The target is small ribosomal subunit protein bS6 from Akkermansia muciniphila: MRNYEALIVFNMKGTETPVEELISTVAAAMKEEGADITATENAGRREFAYESNHLSAGQYVTYTFSAEPSAIRPIRERLRLNPQIHLQYYKVLG

The starting design is a 91-residue minibinder: NEEEENTPGGRIYHSKLLIAILPLIEMLLAIVKIKLRKAKKEGDEKAVRKLKEKRSNLYVFRKWAPGGDLETLEEFYKRLKKIYKEVMAMN

The two are predicted to dock like this:
Amino acid sequence: MRNYEALIVFNMKGTETPVEELISTVAAAMKEEGADITATENAGRREFAYESNHLSAGQYVTYTFSAEPSAIRPIRERLRLNPQIHLQYYKVLG
Amino acid sequence: NEEEENTPGGRIYHSKLLIAILPLIEMLLAIVKIKLRKAKKEGDEKAVRKLKEKRSNLYVFRKWAPGGDLETLEEFYKRLKKIYKEVMAMN
């Protein structure tokens, strides 16, 4: 078991799903793969530029959790299949 | 997987990647700040928006690179190379 932080950025363009539901869906997926989530922080909306100079809105959410290191890849792969997730970054907290 | 990342070779690669990434981030932040000041002075609003967005991404990379897992750092390096090419092409 180690402590992790994940940054998940949701693409809000073209979706009617409330961000709270997106946050919960990701949390449920992480828990099913063995994460014990200790905090969730909605860090707000920020603009992204695409390669073509188009901007799109992203909703930044940070998940603090503990998990076995071996759980990180299954979590990442499962979330990669979610079309509403634009970015996912992971770091070890110590 | 975890076993490959925990080998001496995998830990060395992970460390080397972080060591390459951190100075690149700082170098690009310095370049972006110089170009941003020039773009503001010239009133080039499109360049200002692009440079501010690149600066925002570089701040995220700097915050998340220490402790970042290997796949995260590999993505950072790929994006940093792209930012470098784009910034050097701007005038």
């Amino acid at each position: 078991m180690r402590n992790y932080e994940a940054l998940i950025v949701f693409n809000m363009k073209g979706t009617e799903t409330p961000v709270e539901e997106l946050i919960s869906t990701v949390a449920a997926a992480m828990k099913e793969e063995g994460a014990d989530i200790t905090a969730t922080e909605n860090a707000g909306r920020r603009e992204f530029a695409y390669e073509s100079n188009h901007l799109s809105a992203g909703q930044y959410v940070t998940y603090t959790f503990s998990a076995e290191p071996s759980a990180i890849r299954p979590i990442r792969e499962r979330l990669r299949l979610n079309p509403q997730i634009h970015l996912q970054y992971y770091k070890v907290l110590g | 997987n975890e076993e490959e990342e925990n080998t001496p070779g995998g830990r060395i690669y992970h460390s080397k990647l972080l060591i390459a990434i951190l100075p690149l981030i700082e170098m690009l932040l310095a370049i972006v700040k110089i170009k941003l000041r020039k773009a503001k002075k010239e009133g080039d609003e499109k360049a200002v928006r692009k440079l501010k967005e690149k600066r925002s991404n570089l701040y995220v990379f700097r915050k998340w690179a220490p402790g970042g897992d290997l796949e995260t750092l590999e993505e950072f390096y790929k994006r940093l190379k792209k930012i470098y090419k784009e910034v050097m092409a701007m005038n």

All structures and binding changes described here are computed predictions, not experimental observations.

The site centres on the target strand carrying Tyr89, Tyr90, Lys91 and Val92. It also takes in a target helix bearing Arg76 and Arg80, and a target loop that includes Phe48, Ala49 and Glu51. The binder meets it with helix 3, helix 4 and the loop between them. Each candidate below makes changes to the working design, meaning the best binder so far, and is compared with it.

The first candidate is N57I+F61M+G67L. On helix 3, Asn57 grazes target Phe48 and Phe61 grazes target Tyr89, while the loop's Gly67 shares a backbone hydrogen bond with target Val92. Predicted affinity decreases, so the starting design stays. Leu67 keeps that bond and rests against target Lys91, Ile57 and Met61 make only marginal contact, and binder Glu2 reaches the target's N-terminus. These contacts do not explain the loss.

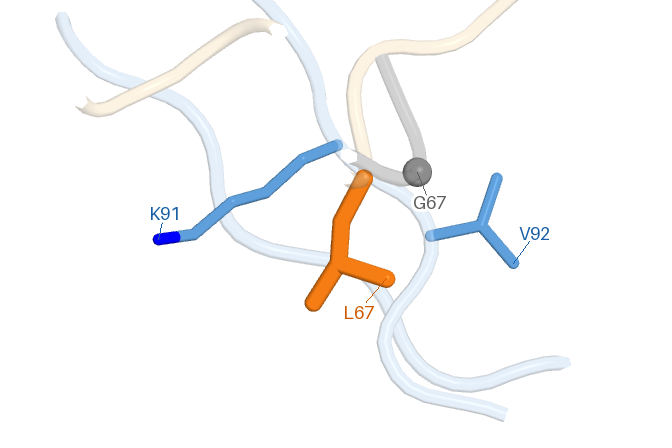
G67L beside target Lys91 and Val92, with the old side chain in gray, the new one in orange and target residues in blue. Throughout, dashed lines are the polar contacts of just the one model drawn; some don't hold up in repeat predictions, and the text doesn't count them.

In G67W+D69Q+K82R, the same glycine changes along with two charged residues. Loop residue Asp69 forms a salt bridge with target Arg76 and a backbone hydrogen bond with target Tyr90, and Lys82 on helix 4 pairs with target Glu51. The combination is predicted to diminish binding greatly and is dropped. The model cannot place this binder reliably. Crowding the loop while removing its charge is a plausible cause.

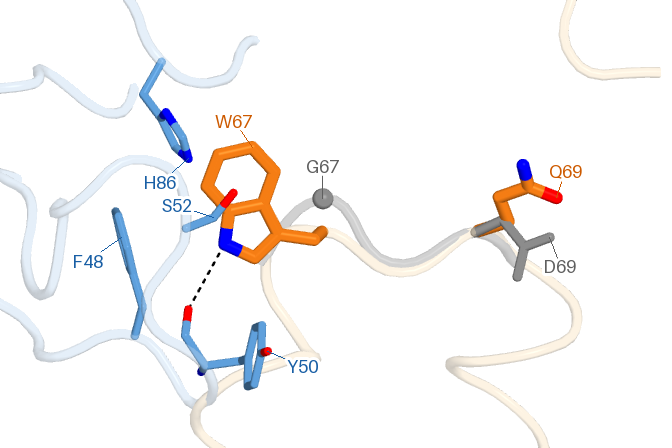
G67W and D69Q on superimposed binders, with target Phe48, Tyr50, Ser52 and His86.

G68E+D69F replaces Asp69 and its loop neighbour Gly68, which lightly touches target Tyr90 and Lys91. By the model, this candidate is far less likely to bind, and it is set aside. No dependable arrangement of the complex emerges. Like the previous candidate, it gives up a flexible glycine and the charge facing target Arg76, and either loss could matter.

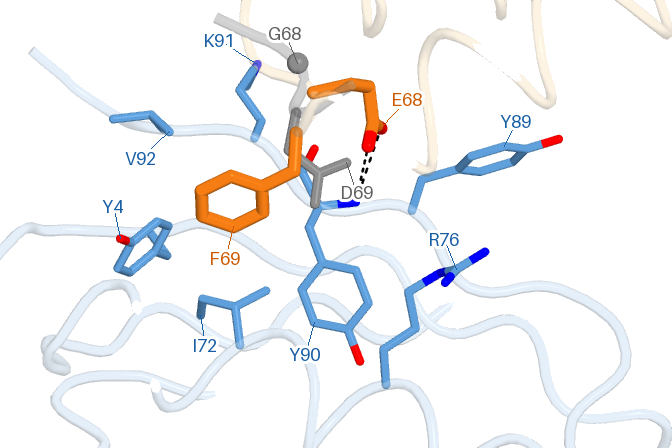
G68E and D69F with target Arg76 and the strand from Tyr89 to Val92.

T72V+R79L alters helix 4. Thr72 lies against target Tyr89 and hydrogen-bonds to the backbone of target Tyr90, while Arg79 skims target Leu87 and Tyr89. Predicted affinity decreases sharply, and neither change is kept. The docking is too uncertain to read contacts from. Valine has about the shape of threonine but no hydroxyl, so a lost hydrogen bond is a reasonable suspect, though Leu79 may contribute.

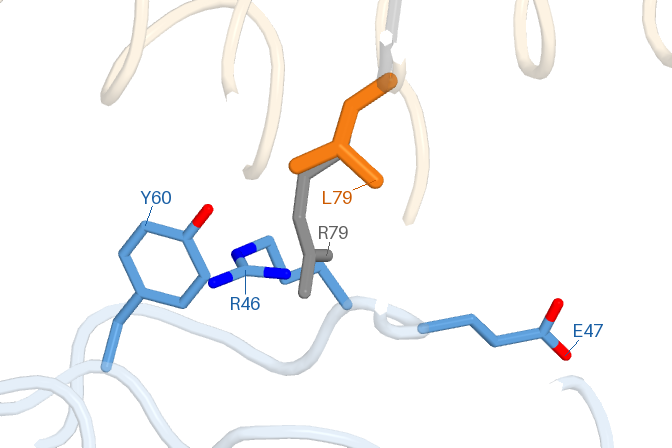
R79L on superimposed binders, with target Arg46, Glu47 and Tyr60.

W64L exchanges the helix 3 tryptophan that spans target Glu5, Ala6 and Leu7 on one strand and Tyr89, Tyr90 and Lys91 on another. This is predicted to diminish binding, so Trp64 remains. Leu64 reaches only target Leu7 and Tyr89, hydrogen-bonding to the latter through its own backbone. The binder shifts, its Val60 leaves target Tyr89, and its Gly67 loses the bond to target Val92. Leucine is probably too small to cover the surface that the flat indole ring occupies.

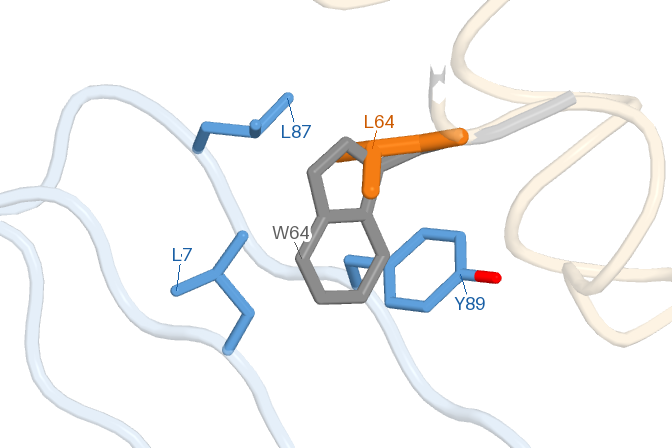
W64L on superimposed binders, with target Leu7, Leu87 and Tyr89.

E53Q+T72V+K82Y involves both helices. Glu53 on helix 3 lies against target Phe48 and Ala49 and bonds to the latter's backbone, Thr72 holds the central target strand, and Lys82 pairs with target Glu51. The model rates the candidate far less likely to bind, and the working design stands. There is no trustworthy placement to inspect. The missing hydroxyl at binder position 72 is again suspect, although two charges disappear with it.

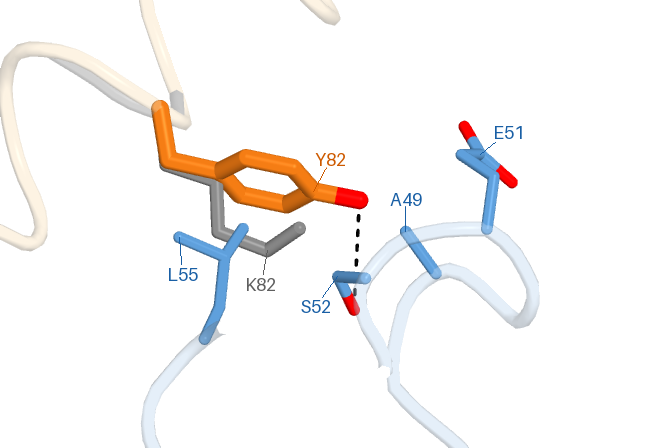
K82Y on superimposed binders, with target Ala49, Glu51, Ser52 and Leu55.

T72L changes only the threonine that contacts target Tyr89 and Tyr90. Predicted affinity decreases, and Thr72 is retained. The binder docks differently, with Leu72 against target Leu7 and Tyr89 and no bond from it to target Tyr90. Extra hydrophobic bulk appears to be a poor substitute for a small polar group beside the target's backbone.

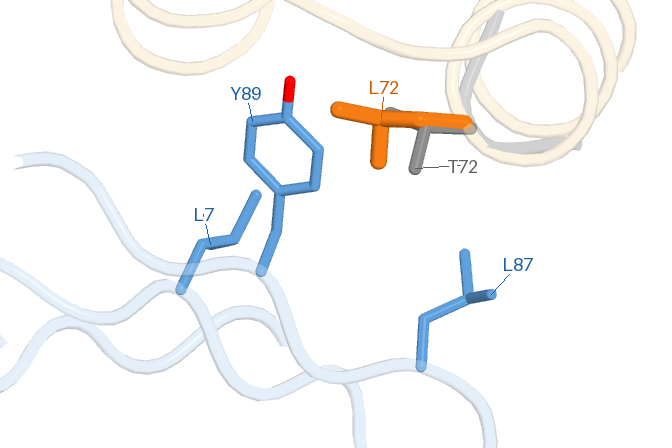
T72L on superimposed binders, with target Leu7, Leu87 and Tyr89.

K50H+R79I replaces Lys50 on helix 3, which has no consistent target contact, and Arg79, with its faint touch on target Leu87 and Tyr89. Predicted affinity is essentially unchanged, so the pair is not adopted. His50 still has no regular partner. Ile79 meets target Tyr50, but binder Val60 loses target Tyr89 and binder Glu53 comes near the like-charged target Glu47. The gains and losses may cancel.

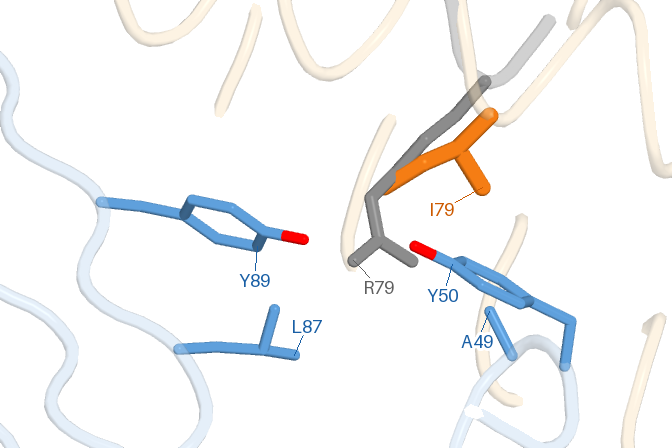
R79I with target Ala49, Tyr50, Leu87 and Tyr89.

T72V+K82R removes the hydroxyl that bonds to target Tyr90 and swaps the lysine facing target Glu51 for another positive residue. A steep decrease in predicted affinity follows, and the candidate is discarded. Once more the binder's position is unresolved. Since K82R is conservative and all three candidates with Val72 fare similarly, T72V is the likeliest cause, though it has not been tested alone.

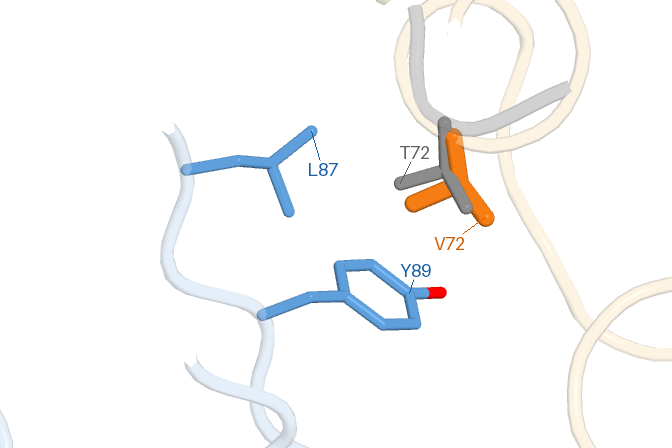
T72V on superimposed binders, with target Leu87 and Tyr89.

E53V+F76I+K82H changes Glu53 beside target Phe48 and Ala49, Phe76 on helix 4 against target Tyr89, and Lys82 opposite target Glu51. Together they are predicted to boost binding greatly, and this becomes the working design. Val53 nestles among target Glu47, Phe48, Ala49 and Leu55. Ile76 stays on target Tyr89, while His82 gives up the salt bridge. Elsewhere, binder Arg49 pairs with target Glu47 and binder Lys54 bonds to target Asn53. Removing a negative charge near target Glu47 may be what helps, but the three effects cannot be separated.

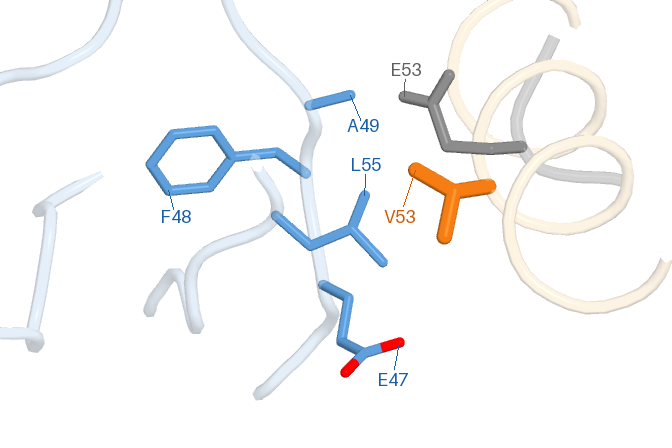
E53V with target Glu47, Phe48, Ala49 and Leu55.

K54I replaces the helix 3 lysine that now hydrogen-bonds to target Asn53. Predicted affinity increases, and the change is carried forward. Ile54 itself only brushes target Ala49. However, binder Ser56 gains a hydrogen bond to target Arg46, and binder Asn57 bonds to the backbone of target Glu47 and leans on target Phe48. The benefit seems indirect, perhaps from helix 3 settling more favorably along the target.

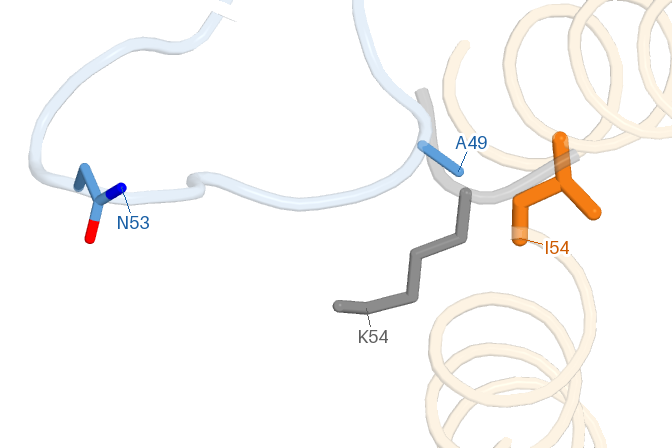
K54I with target Ala49 and Asn53.

N57D puts a charge on the asparagine that bonds to the backbone of target Glu47 and Ala49 and rests on target Phe48 and Ala49. The model finds binding about as likely as before, so Asn57 stays. Asp57 keeps only the contacts with target Ala49. Aspartate lacks the amide's hydrogen-bond donor, which could explain the lost bond to target Glu47, but the net cost appears negligible.

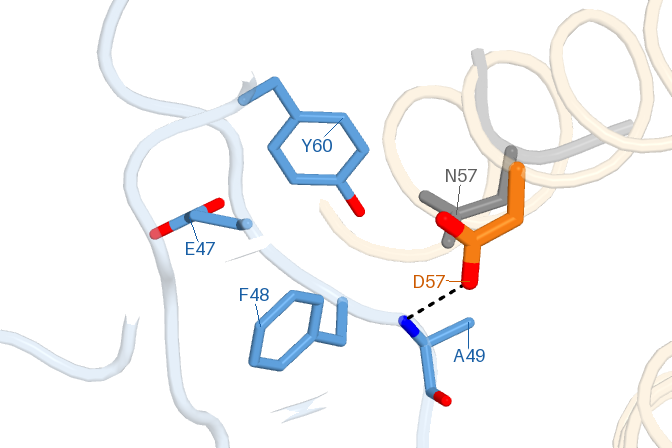
N57D with target Glu47, Phe48, Ala49 and Tyr60.

E75D+E86I changes two helix 4 glutamates that scarcely reach the target, Glu75 near target Tyr89 and Glu86 near target Ala49 and Tyr50. The candidate is more likely to bind, by the model, and becomes the working design. Asp75 lies against target Tyr89 and hydrogen-bonds to it, Ile86 contacts target Tyr50, and binder Arg79 gains a bond to target Ser52. The shorter acid may be better placed for one tyrosine's hydroxyl, and isoleucine may suit the other's ring. Either or both could supply the gain.

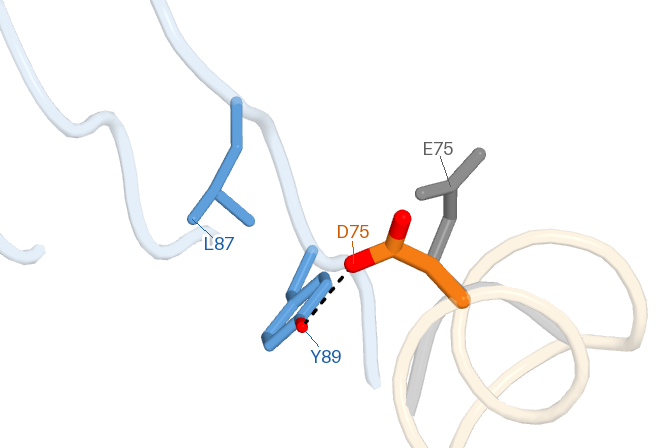
E75D with target Leu87 and Tyr89.

V53S+T72E+H82K replaces Val53, now against target Glu47, Thr72 at target Tyr89 and Tyr90, and His82, now on target Tyr50. The set is predicted to diminish binding severely and is not kept. Locally the contacts look reasonable: Ser53 bonds to the backbone of target Glu47, Lys82 stays on target Tyr50, and Glu72 keeps threonine's partners while adding a salt bridge to target Arg76. Yet binder Lys63 and Gly67 lose their backbone bonds to target Lys91 and Val92, and binder Asn57 leaves target Phe48. The longer side chain at position 72 may push the binder off the strand, though the other changes could share the blame.

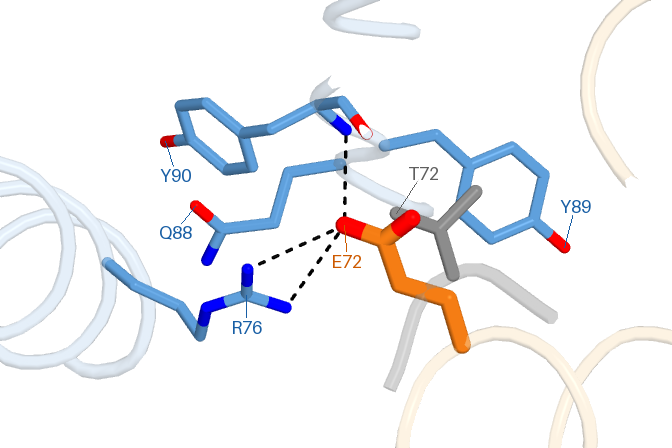
T72E with target Arg76, Gln88, Tyr89 and Tyr90.

The best design overall carries E53V+K54I+E75D+F76I+K82H+E86I. Its interface is modelled with confidence, and its predicted binding is far better than that of the starting design.

Its sequence is: NEEEENTPGGRIYHSKLLIAILPLIEMLLAIVKIKLRKAKKEGDEKAVRKLKVIRSNLYVFRKWAPGGDLETLEDIYKRLKHIYKIVMAMN

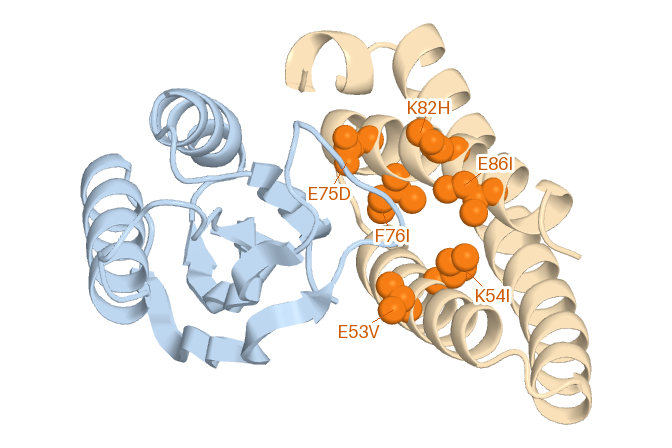
The final complex, with the target in pale blue, the binder in pale orange and side chains that differ from the start as orange spheres.

The predictions favor a binder that holds closely to the target strand from Tyr89 to Val92. That means a broad aromatic ring at binder position 64, a small hydroxyl-bearing threonine at 72, and a loop that keeps Gly67, Gly68 and Asp69. Binder Asp69 and Glu71 supply negative charge for target Arg76, with Glu71 also reaching target Arg80. Binder Phe61, Ile76 and the short, polar Asp75 gather around target Tyr89.

Along the target stretch from Arg46 to Ser52, the predictions favor nonpolar residues at binder positions 53, 54 and 86, although only Ile54 is tested alone. Binder Arg49, Ser56, Asn57 and Arg79 add polar contacts there. Position 57 tolerates aspartate, and the best design does without a salt bridge at 82. The changes to avoid, by the model, are shrinking Trp64, making Thr72 nonpolar or longer, and replacing the loop's glycines and aspartate with bulkier residues.